# Reading the interface between a minibinder and a Parachlamydiales tetraphosphatase

We begin with a 64-residue minibinder that lays two helices and a short strand against its target, the asymmetrical bis(5'-nucleosyl)-tetraphosphatase from Parachlamydiales.

The starting design is: MSELDRLYEELRQILQELMALAKEYGPDAPVGGGMTLREAIRALLAVTIAVWESRPRDRYRRAR

The target is: MKLETSFGVIPLRKHSGVWEVLLVQHLGGNHWGFPKGKAEDMETSRETASRELLEETGLTIKRYLTDAEIKEHYDFIKGGEEIKKSVTYFIAEVQGKAVFQKEELFNLKWVPLFEAEAHLTFPEARNVCLQAISLFDSFDLTVN

Co-folded model of the target and the binder:
């Protein structure tokens, strides 16, 4: 049994008055989630999350929208070995043009935050999405 | 298999239906008793997240 810890960003933008979130489709499967990865060297958790966002999507953090963090946990089997995975997400408004930066991703897409849960593959990521909606200060379905 | 797992999925399905209605009719559309869709969604979000957090600490396994 191995422990794995990753840090990621729930990347938001306001587009035509609607908050959208960027979802990524990871290589090796047909599953959608959020950008994340493991820490390198002496990185802080926020440094890891911002670096992985940049490496996977080309986006940078404009500002963090809350100091709240969202965590998910799940187990999976890799090479016959059980891995216990934890991920911590930071919620941020991002900037730049999203493009594939690594061959690890098959695709990426912007979707309205309020509709994003239906696009996510795993229940853990869906719950992360619901928590993000609850922490974001408004249920803005439209611009006000 | 737990009863809380089943409850969570039922709550999530209802929540998605309310969100779809809020998109169609607007979040300020009334649902009765002086409550709007926005208020119903906010309350159901809180309950749904609480149920998720109340589930056993056993880790979930992802399908390959």
């Amino acid at each position: 049994m191995k422990l794995e810890t990753s840090f990621g960003v729930i990347p938001l933008r306001k587009h035509s008055g609607v908050w959208e979130v960027l979802l990524v489709q990871h290589l090796g499967g047909n599953h959608w989630g959020f950008p994340k990865g493991k820490a390198e060297d002496m990185e802080t958790s926020r440094e890891t999350a911002s670096r992985e966002l940049l490496e996977e999507t080309g986006l940078t953090i404009k500002r963090y929208l809350t100091d709240a963090e969202i965590k998910e946990h799940y187990d999976f089997i890799k090479g016959g070995e059980e891995i216990k995975k934890s991920v911590t997400y930071f919620i941020a408004e991002v900037q730049g043009k999203a493009v594939f930066q690594k061959e690890e991703l098959f695709n990426l897409k912007w979707v309205p935050l309020f509709e994003a849960e239906a696009h996510l593959t795993f229940p853990e990521a869906r719950n992360v999405c619901l928590q993000a909606i609850s922490l974001f200060d408004s249920f803005d379905l439209t611009v006000n | 298999m737990s009863e809380l797992d089943r409850l969570y999925e039922e709550l999530r399905q209802i929540l998605q239906e309310l969100m779809a209605l809020a998109k169609e009719y607007g979040p300020d559309a009334p649902v009765g008793g002086g409550m709007t869709l926005r208020e119903a969604i906010r309350a159901l979000l809180a309950v749904t997240i609480a149920v998720w957090e109340s589930r056993p600490r056993d880790r979930y396994r992802r399908a390959r």

On the binder's first helix, L15 and M19 rest against target L130 and F114. Binder Y8 hydrogen-bonds to target N127, while R12, Q16 and K23 make polar contacts with the target glutamates E117 and E115. The second helix runs from target F139 past L130 and Q131 to P123, and the binder's strand pairs with a target strand at D75.

Every structure and binding outcome here is computed, and none has been checked by experiment. Each new design is made from the running best, initially the starting design, and compared with it.

## R to A at position 59

Binder R59, in the loop before the strand, only grazes target D75. Alanine is predicted to be tolerated, and the running best stays the same. A59 has no lasting target contact, and binder Y8 and R38 lose their hydrogen bonds at no evident cost. The arginine seems to contribute little.

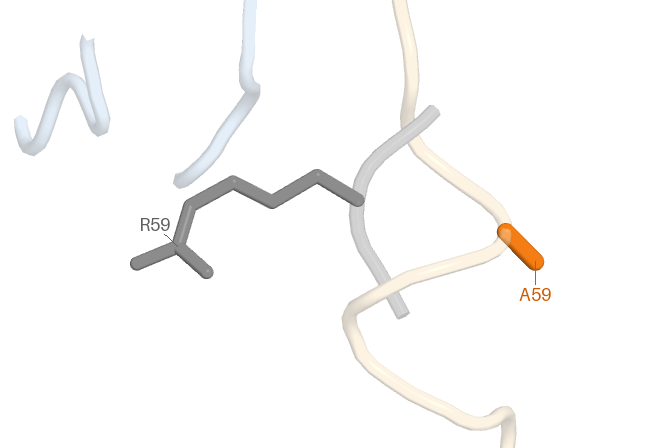
R to A at position 59, with the old binder laid onto the new pose and no target residue near enough to draw; close-ups show old side chains in gray, new ones in orange and target residues in blue. Throughout, dashed lines are the polar contacts of just the one model drawn; only those that persist from model to model count as bonds in the text.

## Q to N at position 16

On the first helix, binder Q16 hydrogen-bonds to target E117. Predicted affinity holds steady with asparagine, so Q16 stays. The shorter amide makes the same bond, which probably explains the similar result.

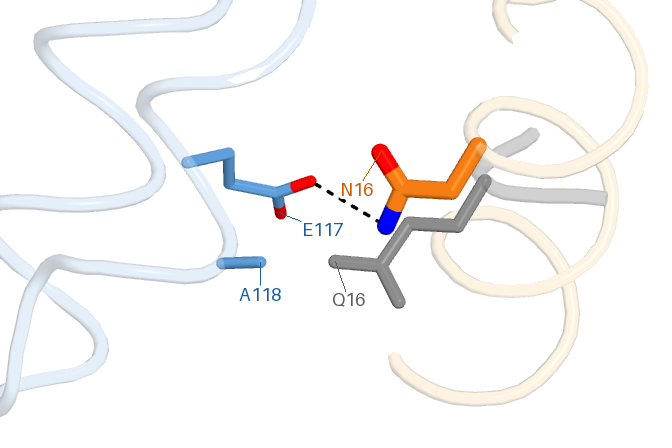
Q to N at position 16, beside target E117 and A118.

## K to E at position 23 and R to E at position 64

Binder K23, on the first helix, forms a salt bridge with target E115, while the terminal R64 has no stable partner. Together, these charge reversals are predicted to be tolerated, and neither is kept. E23 lies against target F114, near the like charge of E115, and E64 meets target F76. The salt bridge may be dispensable, or the new contacts may offset its loss.

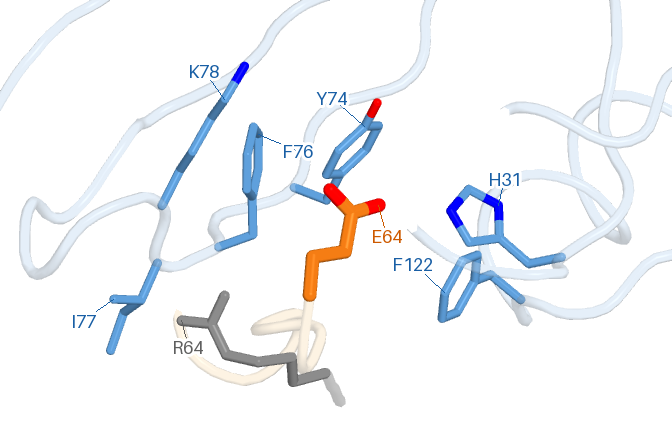
R to E at position 64, with target residues including Y74, F76, I77 and K78.

## Y to F at position 60

In the binder's strand, Y60 leans on target E124. Removing its hydroxyl leaves predicted binding about the same, and we keep tyrosine. F60 instead meets target D75, F76 and I77, apparently an even trade.

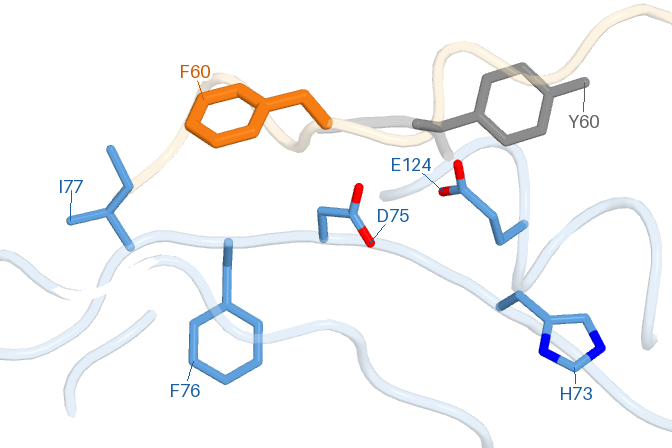
Y to F at position 60, with target H73, D75, F76, I77 and E124.

## R to Y at position 42

Binder R42, on the second helix, rests against target F139. With tyrosine, predicted affinity increases sharply, and this design becomes the running best.

Y42 hydrogen-bonds to the target backbone at I133, F136 and S138, and its ring fits against I133, S134 and F139. Binder A22 and P27 also gain contact with target F139. Backbone groups at the end of a helix often lack partners, and tyrosine probably suits this spot because its rigid ring covers nonpolar surface while holding a hydroxyl within their reach.

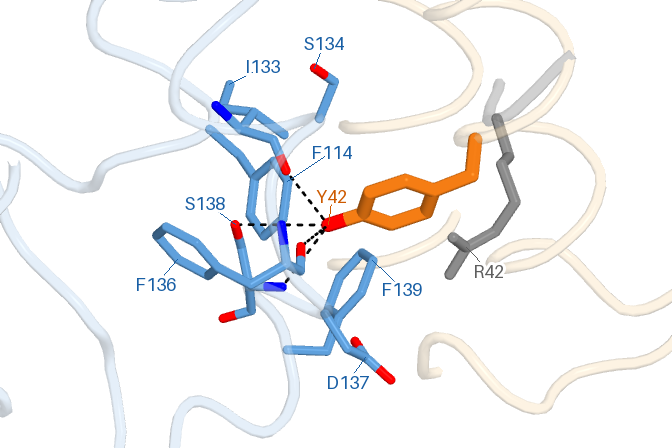
R to Y at position 42, with target residues including I133, S134, F136, S138 and F139.

## Y to K at position 42

Next, lysine replaces the binder tyrosine that bonds to the end of that target helix. The design is predicted to bind more weakly, so Y42 stays. K42 finds no steady partner, and binder A22 and P27 let go of target F139. A flexible, charged chain seems a poor substitute for the ring and hydroxyl.

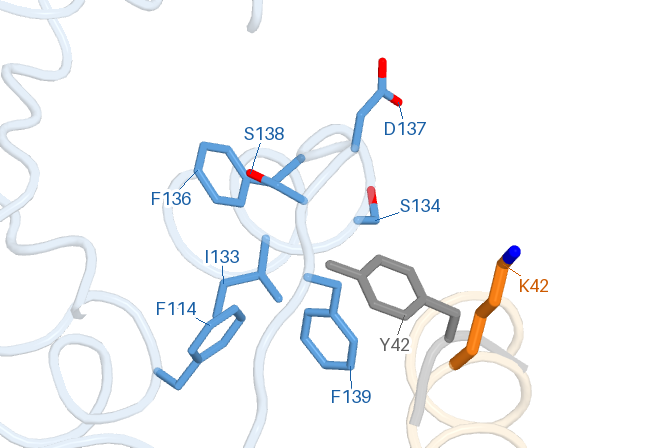
Y to K at position 42, with target residues including I133, F136, S138 and F139.

## M to L at position 19 and L to W at position 45

Binder M19, on the first helix, touches target F114 and I133, while L45, on the second, touches target L130, I133 and S134. The pair is predicted to be severely damaging and is dropped. The binder can no longer be placed reliably, so we cannot read new contacts. Tryptophan may be too bulky for the space L45 fills, but neither mutation is tested alone.

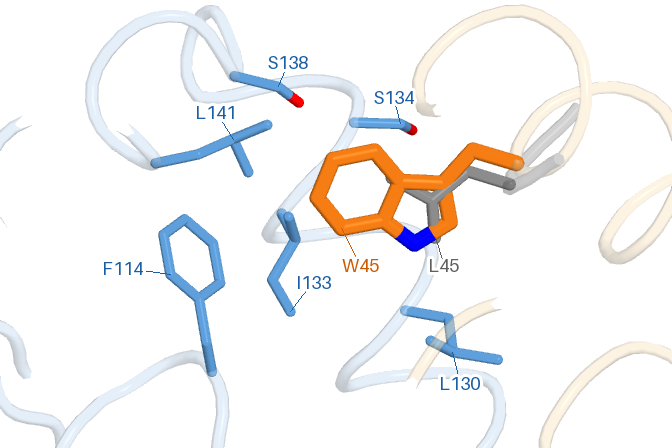
L to W at position 45, with target residues including F114, L130, I133 and S134.

## R to I at position 59

We return to binder R59 and its faint contact with target D75. Isoleucine is predicted to impair binding, and arginine remains. I59 brushes D75 much as arginine does, so the contacts do not explain why it fares worse when alanine is tolerated.

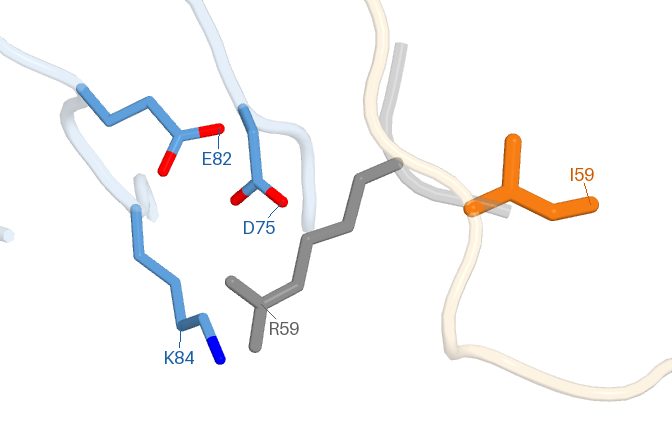
R to I at position 59, near target D75, E82 and K84.

## Y to I at position 42

Binder Y42 bonds to the target backbone and lies against target I133, S134 and F139. When it becomes isoleucine, predicted affinity decreases steeply, and we keep the running best. I42 retains only the F139 contact. Hydrophobicity alone appears insufficient, since isoleucine has neither tyrosine's reach nor its hydroxyl.

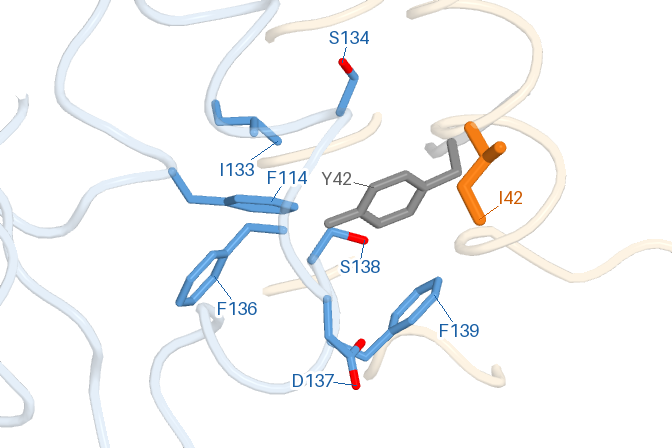
Y to I at position 42, with target residues including I133, S134 and F139.

## Y to W at position 8

In the running best, binder Y8 only skims target N127 and L130. Tryptophan is predicted to be tolerated, and the mutation is not carried forward from this design. The larger ring settles against target P123 and N127, but this added contact brings no clear gain.

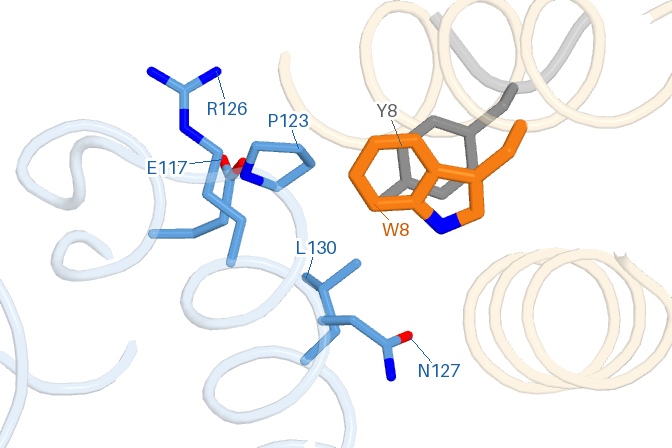
Y to W at position 8, with target E117, P123, R126, N127 and L130.

## P to I at position 27

Binder P27, in the loop between the helices, touches target F139. Isoleucine makes little difference to predicted affinity, and proline stays. I27 lightly brushes target F114, and binder A22, R38 and I41 lose contact with F139, while Y42 gains contact with target D137. This edge of the interface can apparently accommodate some rearrangement.

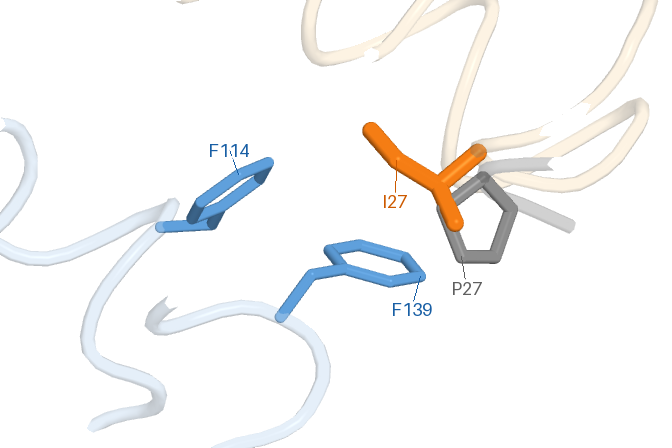
P to I at position 27, with target F114 and F139.

## I to T at position 49

On the second helix, binder I49 sits against target Q131. The threonine design is predicted to bind more weakly and is set aside. T49 still touches Q131, but binder Y42 loses its bond to the backbone of target I133, and A22 loses target F139. A smaller, more polar residue may support this helix less well against the target.

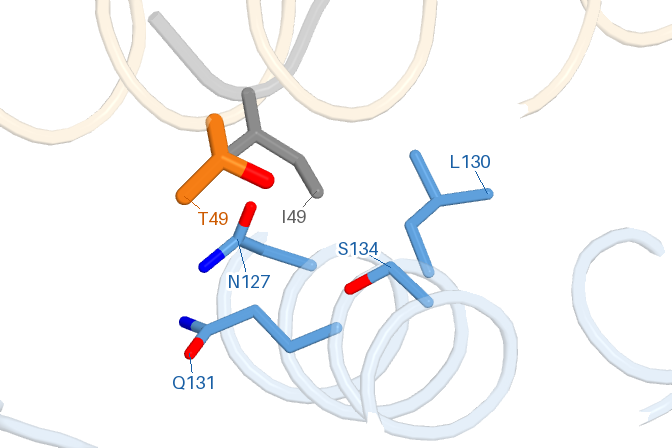
I to T at position 49, with target N127, L130, Q131 and S134.

## M to F at position 19

Binder M19 contacts target F114 and I133. Phenylalanine is predicted to improve binding, and it joins Y42 in the running best. F19 keeps those contacts and also reaches target L130. Its broad, rigid ring probably covers this hydrophobic patch more fully than methionine does.

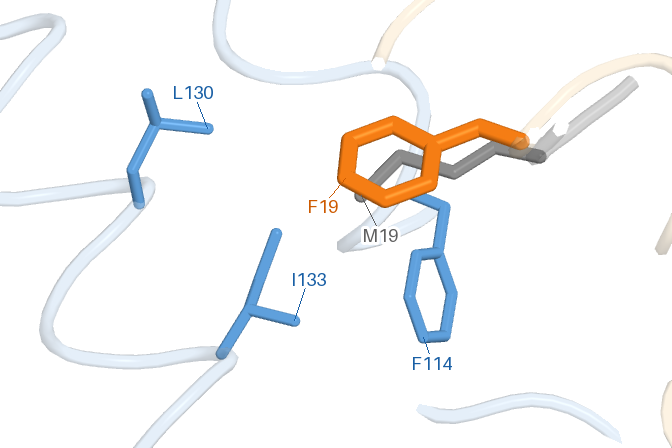
M to F at position 19, with target F114, L130 and I133.

## Y to M at position 8 and L to D at position 15

On the first helix, binder Y8 now hydrogen-bonds to target N127, and L15 rests on target L130. Predicted affinity decreases greatly with these mutations, and both are discarded. No dependable bound arrangement emerges. Pressing a charged aspartate against a leucine is a plausible cause, though we cannot separate that from losing the ring at position 8.

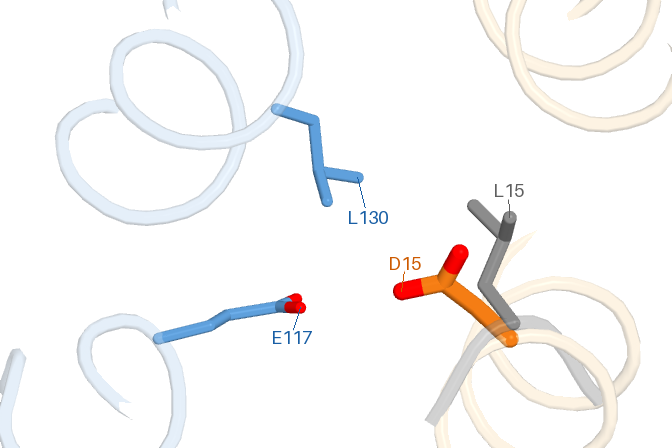
L to D at position 15, with the variant laid onto the earlier design's pose beside target E117 and L130.

## Y to Q at position 42 and R to I at position 61

Binder Y42 bonds to the backbone of target I133, F136 and S138, while R61, in the strand, just reaches target D75. The combination is predicted to impair binding and is not kept. Q42 makes only glancing contact with target I133, S134 and F136, whereas I61 lies against target D75, F76, I77 and E82. Losing tyrosine probably outweighs anything gained at the strand, a reading consistent with the single mutations at position 42.

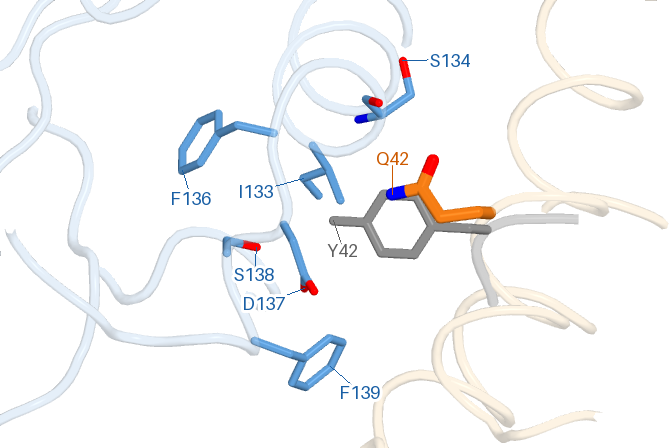
Y to Q at position 42, with target residues including I133, S134 and F136.

## Y to I at position 8

Here binder Y8, with its hydrogen bond to target N127, changes alone. Isoleucine is predicted to be damaging, so the running best stands. I8 makes no sustained contact with the target. Because earlier designs lose that hydrogen bond without penalty and tryptophan is tolerated, the reach of an aromatic ring likely matters more than the bond.

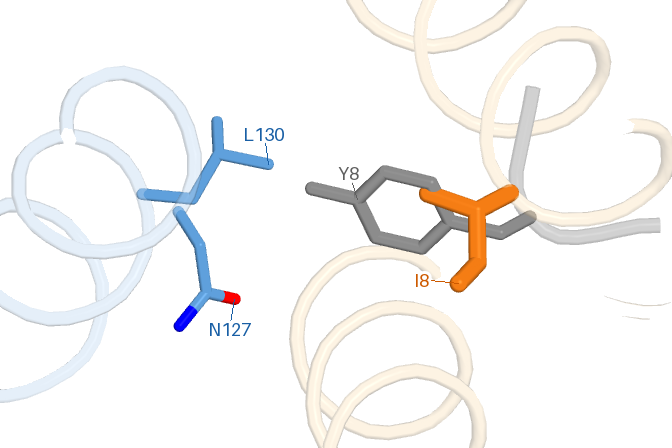
Y to I at position 8, with target N127 and L130.

## Y to W at position 8 and Q to M at position 16

Binder Y8 and Q16 hydrogen-bond to target N127 and E117, respectively. With both replaced, the design is predicted to bind more tightly and becomes the running best.

W8 lies against target P123 and N127, M16 lies along target E117, and binder R61 regains a salt bridge to target E82. Exposed hydrogen bonds compete with water, so exchanging them for broader surface contact may pay off. W8 alone makes little difference in an earlier background, which hints at a role for M16 or the combination, but M16 is never tested by itself.

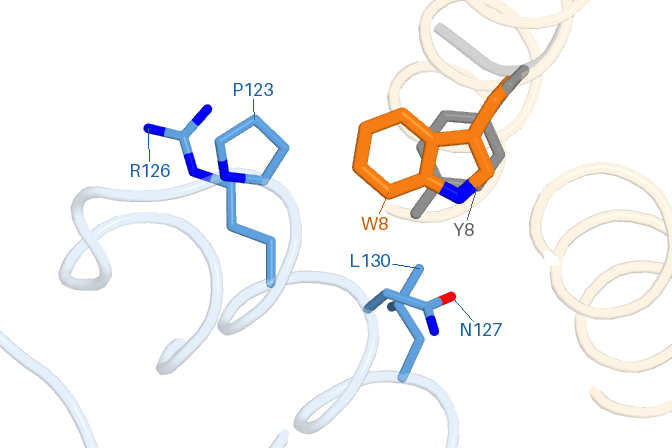
Y to W at position 8, with target P123, R126, N127 and L130.

## F to Q at position 19 and R to K at position 59

Binder F19 covers target F114, L130 and I133, while R59 has only marginal contact with target H73. These mutations are predicted to impair binding severely, and neither is retained. Q19 touches only F114, and binder W8 and M16 lose target N127 and E117. K59 meets target D75 and takes over the salt bridge to E82 from binder R61. A polar amide on the hydrophobic patch is the likelier cause, although position 59 may contribute.

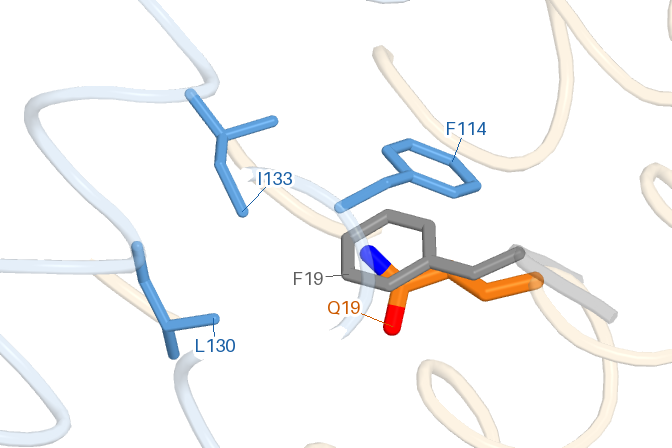
F to Q at position 19, with target F114, L130 and I133.

## P to S at position 27

Back in the loop, binder P27 rests against target F139. Serine is predicted to be strongly damaging, so proline remains. S27 touches target L141 instead, binder A22 and R38 lose F139, and R38 loses its salt bridge to target D137. Isoleucine also gives up F139 contacts yet is tolerated, so that loss is not a sufficient explanation. Perhaps the loop needs a nonpolar, conformationally restricted residue, which both proline and isoleucine supply.

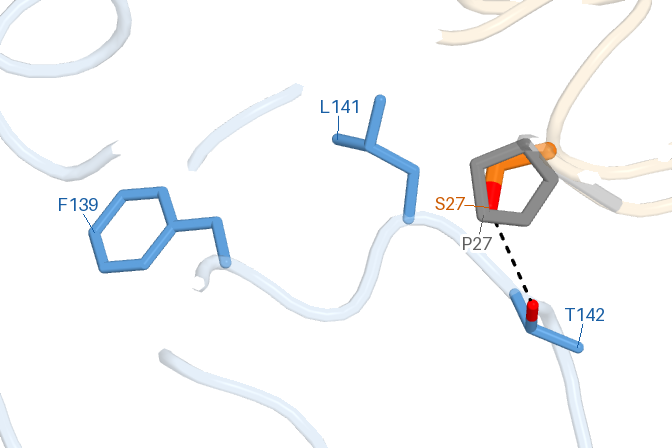
P to S at position 27, with target F139, L141 and T142.

## The design with W8, M16, F19 and Y42

The best design overall carries Y to W at position 8, Q to M at position 16, M to F at position 19 and R to Y at position 42. It is predicted to bind far more tightly than the starting design, with a confidently modelled interface.

Its sequence is: MSELDRLWEELRQILMELFALAKEYGPDAPVGGGMTLREAIYALLAVTIAVWESRPRDRYRRAR

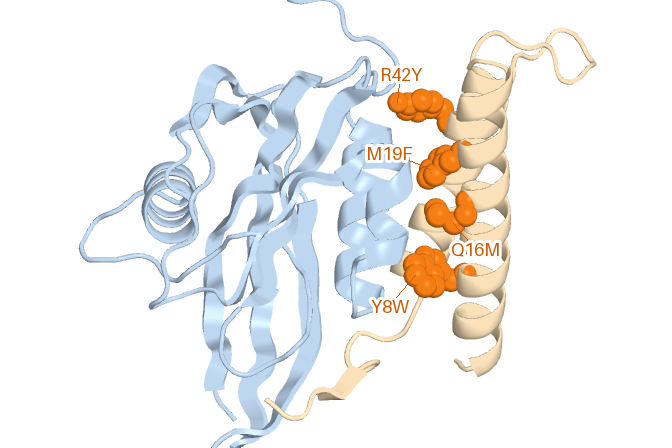
The whole final complex, with the target in pale blue, the binder in pale orange and the side chains that differ from the start as orange spheres.

## What this target wants from a binder

The predictions most clearly favor tyrosine at binder position 42, with its ring against target S134 and F139 and its hydroxyl reaching the backbone at the end of the target helix. Arginine, lysine and isoleucine all do worse, as does a design containing glutamine there.

They also favor hydrophobic cover over target F114, L130 and I133, supplied by binder F19 together with L15 and L45. Designs that put charge at 15, a polar amide at 19 or extra bulk at 45 fare very poorly, although each carries a second mutation.

Around this core, the preferred binder residues are isoleucine over threonine at 49, proline or isoleucine at 27, and an aromatic at 8, best as tryptophan paired with methionine at 16. Positions 23, 60 and 64 accept the mutations tried, while 59 accepts alanine but not isoleucine. For predicted affinity, then, keep the rings at 8 and 42, avoid serine at 27, and keep the center of the interface nonpolar and closely fitted.